Designing a minibinder against a Dyadobacter nucleotidyltransferase domain-containing protein

Target sequence: MNIKTVSKEFKDEMKSLYGDLLYKVILFGSFARNDFRDDSDVDFLVVLNKDEVRPLPEISKISPVLGEFLSHYHKVFSVVPTSRRKFEDSTMPLYRNIRSEGIEI

Starting binder: QPMTKFEKKLALRNLIKILRLENAGAENEEDIEEIAEFFASVEGSDDDEELMEAAEEADDIIEELAQ

All structures and binding changes here are computed predictions, not laboratory measurements.

Round 1. What does F6K/L21F/E22R/D31F do to the starting binder's predicted affinity? Prediction: It lowers it. Binder E22 forms a salt bridge with target K86 and a hydrogen bond with target Y95; arginine loses both and brings like charges together. K6 gives up target L70 for hydrogen bonds nearby, while F21 and F31 keep the old contacts. Repulsion may contribute, but no swap is isolated. The start remains the parent sequence, the best design so far.

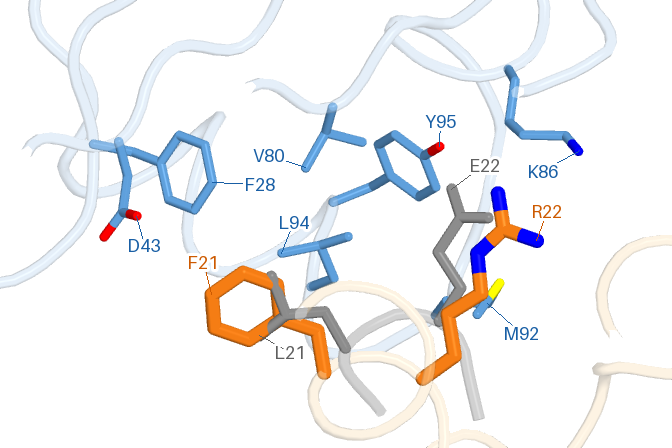
E22R and L21F near target F28, K86, M92 and L94, with old side chains gray, new ones orange and target residues blue. Dashes in these pictures mark polar contacts in a single prediction; the description keeps to bonds found in a majority of the models.

Round 2. How does N14I/I35M stack up against the parent sequence on predicted binding? Prediction: Behind it. In the binder's first helix, I14 still touches target I59, S78 and V79, but its nonpolar side chain cannot make asparagine's hydrogen bond to the V79 backbone. M35 keeps target P55. Binder L15 and I18 each lose a contact, so looser packing nearby may contribute.

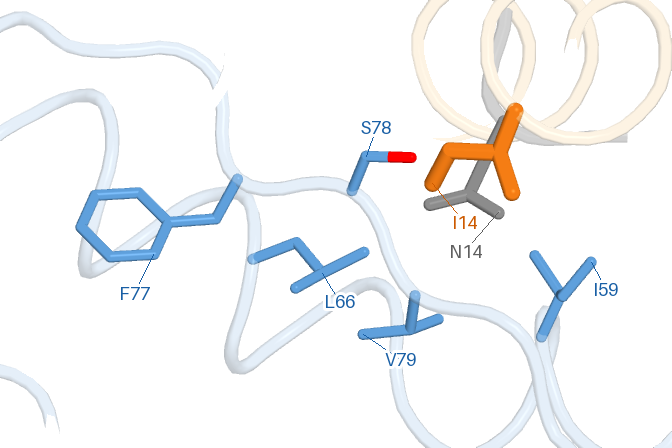
N14I beside target I59, S78 and V79.

Round 3. How would F6L/N14T/L15G/E22L change modelled engagement with the target? Prediction: It weakens it greatly. Binder L15 lies against target P55, L56 and I59, and glycine has no side chain to cover that hydrophobic patch. L6 only grazes the target, T14 loses the backbone hydrogen bond, and L22 retains only target M92. The uncovered patch is one plausible cost among several.

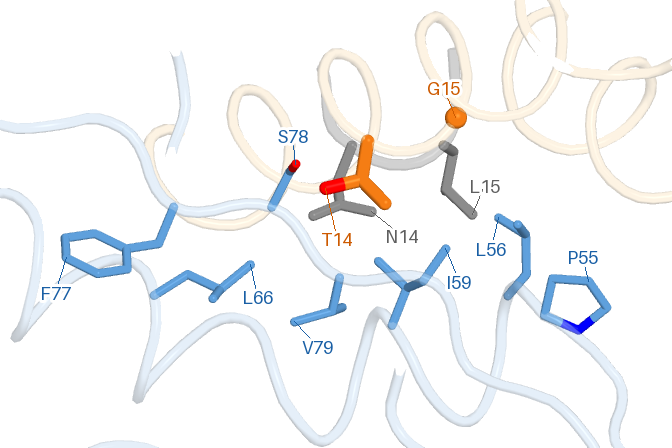
N14T and L15G near target P55, L56, I59 and V79.

Round 4. Is E22A/A26G/D31N/I35M expected to bind more tightly than the parent sequence? Prediction: Yes, more tightly. A22 gives up glutamate's contacts, so the salt bridge to target K86 appears dispensable. N31 adds a hydrogen bond to the target V53 backbone, M35 stays on target P55, and G26 brushes the surface. Binder A24 gains a backbone hydrogen bond with target L94, perhaps helped by glycine's flexibility in that loop. The swaps share the credit, and this variant becomes the parent sequence.

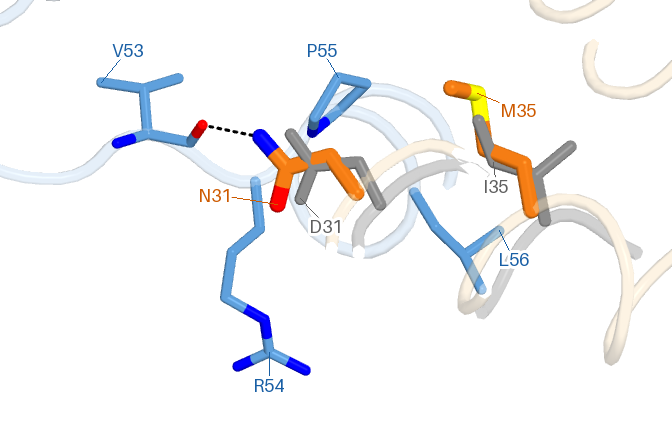
D31N and I35M beside target V53, R54, P55 and L56.

Round 5. If we make L15F/G26Q/E34D/F38H, do we lose predicted affinity? Prediction: Yes, it falls sharply. The binder shifts, and none of the new residues holds a steady contact. L15's hydrophobic packing disappears, as do binder E34's salt bridge to target R54 and binder F38's contact with target L56. Phenylalanine may be too bulky at 15, and aspartate is shorter than the glutamate it replaces.

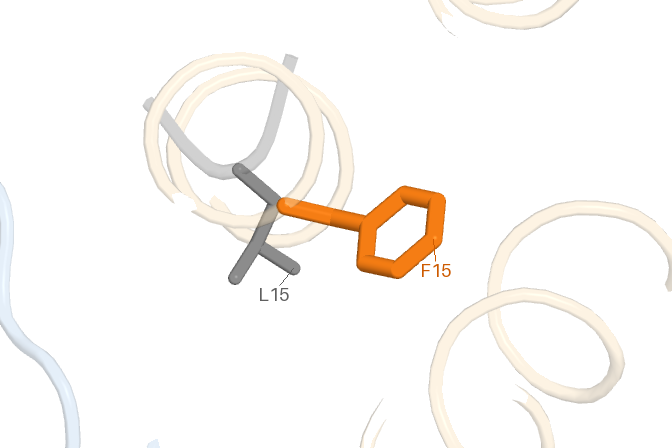
L15F, with the old binder laid onto the new pose and no target residue close enough to draw.

Round 6. What does N14I/S41K do to predicted affinity? Prediction: It lowers it sharply. I14 lacks the hydrogen bond to target V79 and the contact with target L66, while binder L15 slips off target P55 and L56. Binder position 41 makes no steady contact with either side chain, so the contacts leave lysine's part unexplained.

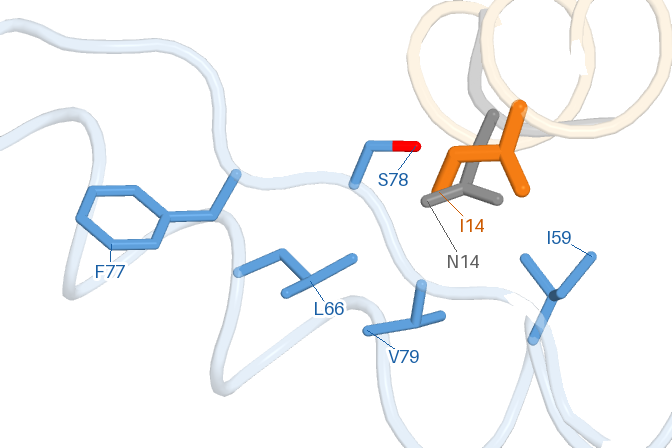
N14I near target I59, L66, S78 and V79.

Round 7. Where does L10M/A11V stand against the parent sequence on predicted binding? Prediction: Behind it. M10 keeps target L66 but trades L70 for G67, and V11 settles against target I59. Binder M3 and E7 lose their contacts with target S60, S63 and P64, suggesting that the altered side chains unsettle the beginning of the first helix.

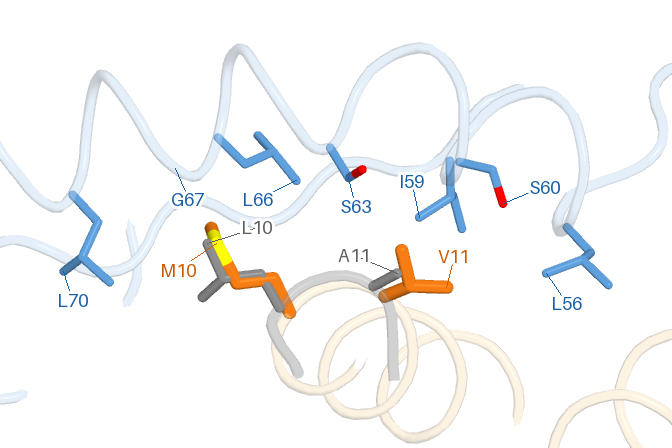
L10M and A11V near target I59, S63, L66, G67 and L70.

Round 8. How would M3S/K17Y change modelled engagement? Prediction: It weakens it greatly. Binder K17 forms salt bridges with target D41 and D43. Neutral tyrosine hydrogen-bonds to D43 and touches target S78 and V80, but cannot balance the acidic pair. The small S3 also loses methionine's contact with target S60. Either loss could matter.

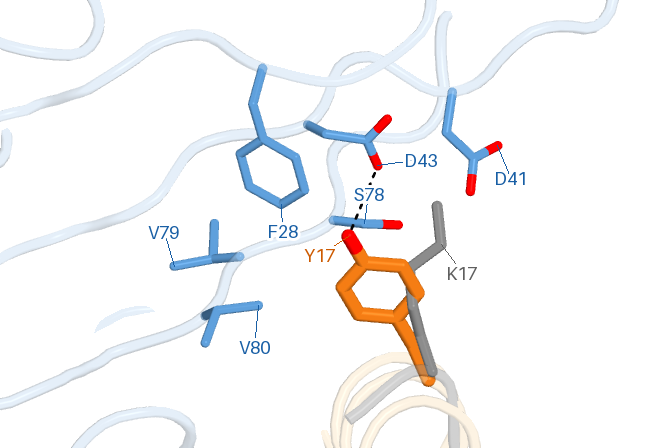
K17Y near target D41, D43, S78 and V80.

Round 9. Should F6R/L21V bind more tightly than the parent sequence in the model? Prediction: No, less tightly. Like lysine earlier, R6 hydrogen-bonds to target S71 but leaves target L70, possibly a poor exchange for hydrophobic packing. V21 rests on target L94, yet binder A24 loses its backbone hydrogen bond to that residue.

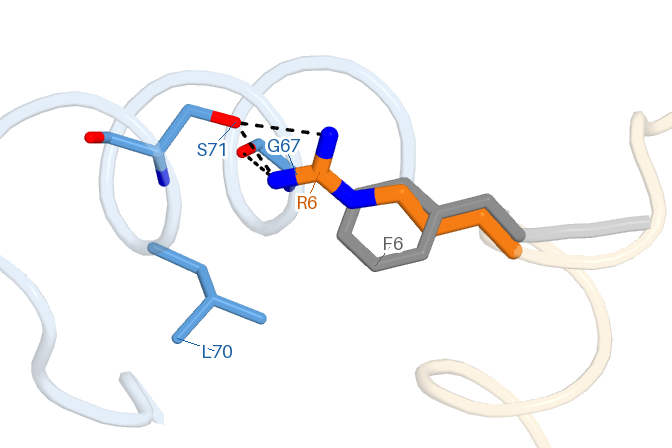
F6R beside target G67, L70 and S71.

Round 10. Does L10E/R13M/L15F/E34Y cost predicted affinity? Prediction: Yes, a great deal. The model cannot place this binder reliably, so only the old contacts offer clues. The swaps put a charge where leucine met target L66 and L70, enlarge position 15, and remove the charges that paired with target D41 and R54.

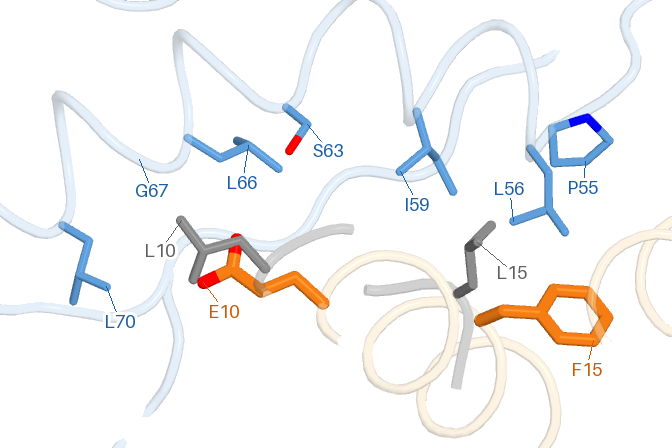
L15F and L10E, with target P55, L56, I59, L66 and L70.

Round 11. What does F6T/A24M do to predicted affinity? Prediction: It lowers it. Small, polar T6 no longer reaches target G67 or L70. In the binder's loop, M24 preserves the backbone hydrogen bond with target L94 and adds contact with target P93. Losing the aromatic ring seems the likelier cost, though neither swap is tested alone.

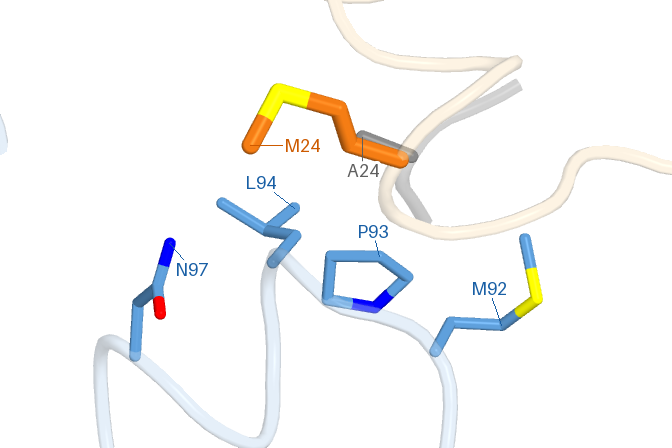
A24M beside target M92, P93 and L94.

Round 12. How does F6L/N14T/A24L/F38M stack up against the parent sequence on predicted binding? Prediction: Roughly level. L6 keeps target L70, but T14 and L24 lose the hydrogen bonds at their positions, and M38 leaves target L56. The binder shifts, bringing its I18, L21 and A55 onto target V80, L94 and L56, respectively. This new packing may offset the losses. The parent sequence stays.

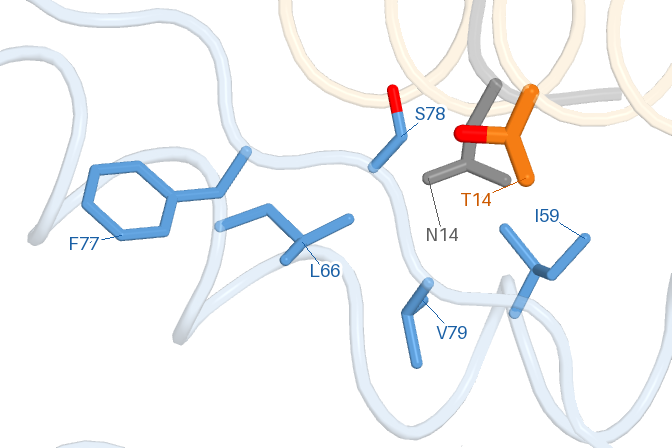
N14T near target I59, S78 and V79.

Round 13. What happens to modelled engagement with L15F/L21Y? Prediction: It weakens greatly. F15 touches the same target P55, L56 and I59 as leucine, and Y21 lies against target V80 and L94. Elsewhere, binder F6 and N14 each lose a contact and binder A24 loses its hydrogen bond. The larger rings may disturb the helix's fit, although the contacts hardly explain so large a drop.

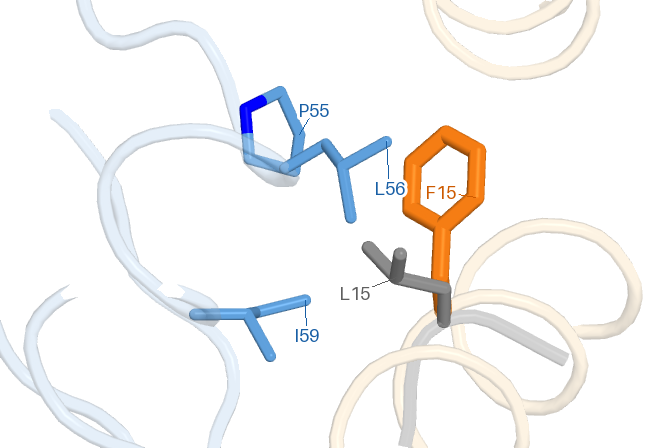
L15F against target P55, L56 and I59.

Round 14. Is F6S/A11S/L15N/E34Q expected to bind more tightly than the parent sequence? Prediction: No, far less tightly. No dependable bound arrangement emerges. Polar side chains replace the binder's F6 and L15, which covered hydrophobic target surface, and A11, which grazed it. Neutral Q34 cannot form a salt bridge with target R54. Together these changes probably remove too much support.

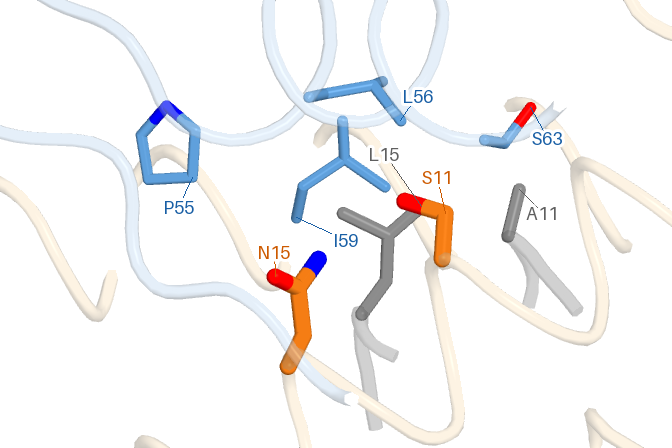
L15N and A11S, with target P55, L56, I59 and S63.

Round 15. If we make L10I/R13V, do we lose predicted affinity? Prediction: Yes, it falls steeply. Short, uncharged V13 loses arginine's salt bridge with target D41 and its packing against target V76. I10 keeps target L66 but exchanges L70 for S63 and G67. The missing charge is a plausible cause, and both new residues are beta-branched, which helices tend to disfavor.

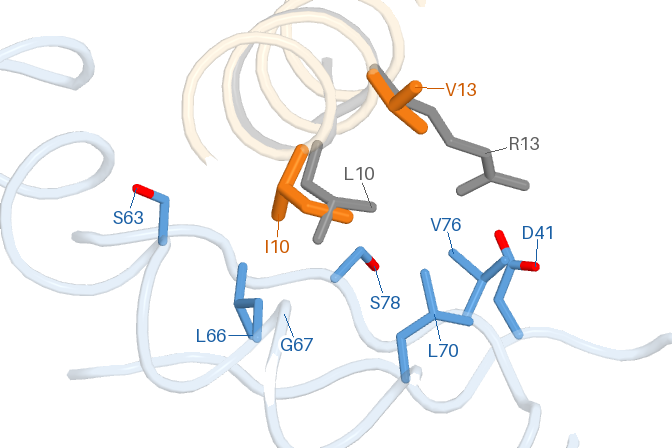
L10I and R13V near target D41, L66, L70 and V76.

Round 16. What does A24Y/E27I do to predicted affinity? Prediction: It lowers it. Y24 leaves target L94 for P55 and V80 and hydrogen-bonds to the target P81 backbone. I27 only skims target P55, and binder N31 loses its hydrogen bond to target V53. Accommodating tyrosine may rearrange the loop at its neighbors' expense.

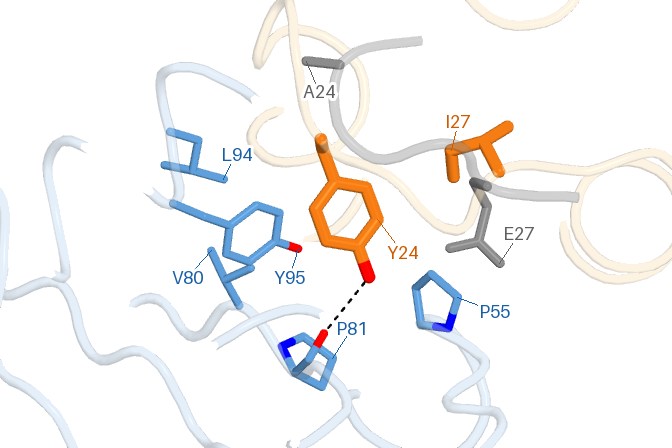
A24Y and E27I near target P55, V80, P81 and L94, with the old binder laid onto the new pose.

Round 17. Where does N14I/A22L stand against the parent sequence on predicted binding? Prediction: Ahead of it. L22 reaches the hydrophobic target M92 and L94, where alanine had no steady contact. The binder shifts: its I18 gains target V80, and its L21 gains target F28 and a backbone hydrogen bond with L94. I14 again lacks the hydrogen bond to target V79. N14I and L22 have each appeared in poorer variants, so the benefit seems to depend on context. This variant becomes the parent sequence.

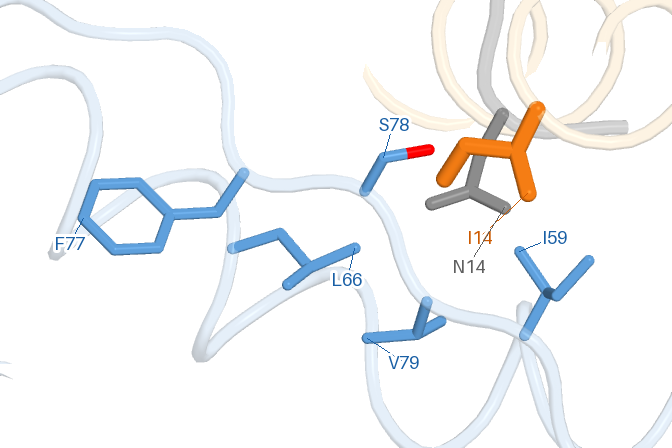
N14I beside target I59, S78 and V79.

Round 18. How would I14Q/K17R/L21F/E56K change modelled engagement? Prediction: It weakens it greatly. Q14 hydrogen-bonds to the backbone of target F77 and V79, and R17 keeps both salt bridges. However, F21 loses target F28 and the hydrogen bond to L94, while K56 makes no steady contact. As the binder shifts, its L22 leaves target M92 and its D59 leaves target R54. These losses apparently outweigh the added hydrogen bonds.

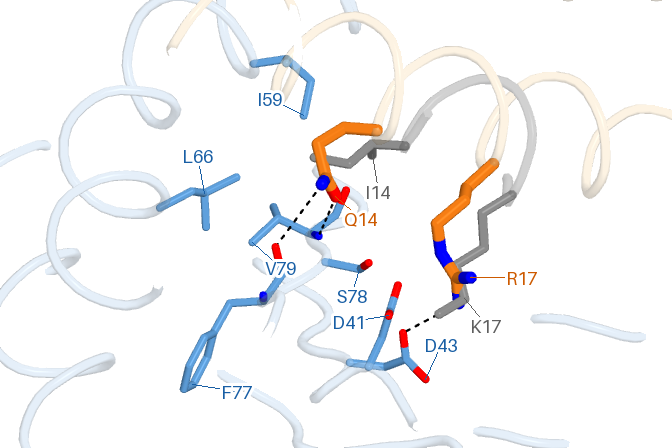
I14Q and K17R near target D41, D43, F77 and V79.

The best design comes from round 17 and carries N14I/E22L/A26G/D31N/I35M. It has a confidently modelled interface and is predicted to bind far better than the start.

Final binder: QPMTKFEKKLALRILIKILRLLNAGGENEENIEEMAEFFASVEGSDDDEELMEAAEEADDIIEELAQ

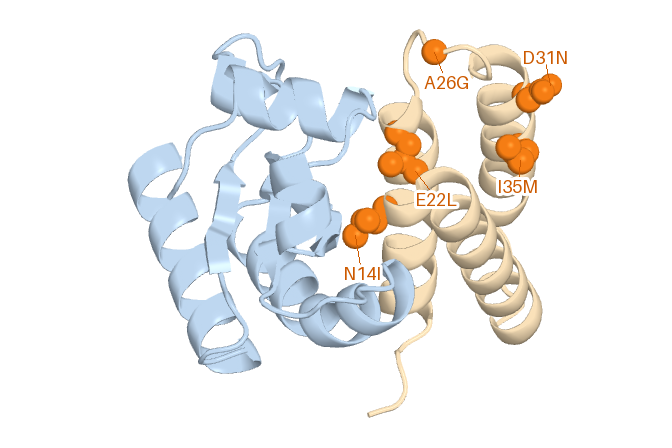
The final complex, with the target pale blue, the binder pale orange and side chains that differ from the start as orange spheres.

The predictions favor a first helix with a hydrophobic face: binder F6 on target L70, L10 on L66, L15 on L56 and I59, I18 on V80, and L21 and L22 around F28, M92 and L94. Position 14, facing target I59, S78 and V79, accepts asparagine or isoleucine depending on the other swaps. Complementary charges flank this face, with binder R13 and K17 meeting target D41 and D43. In the final pose, binder D59, D60 and E63 in the third helix pair with target R54, and E63 also reaches K86.

Because swaps always come in groups, each position's preference is an inference. The predictions argue against polar residues at binder positions 6 and 10, aromatic rings at 21, loss of positive charge at 13 or 17, and above all replacing L15, since every variant that does so fares far worse.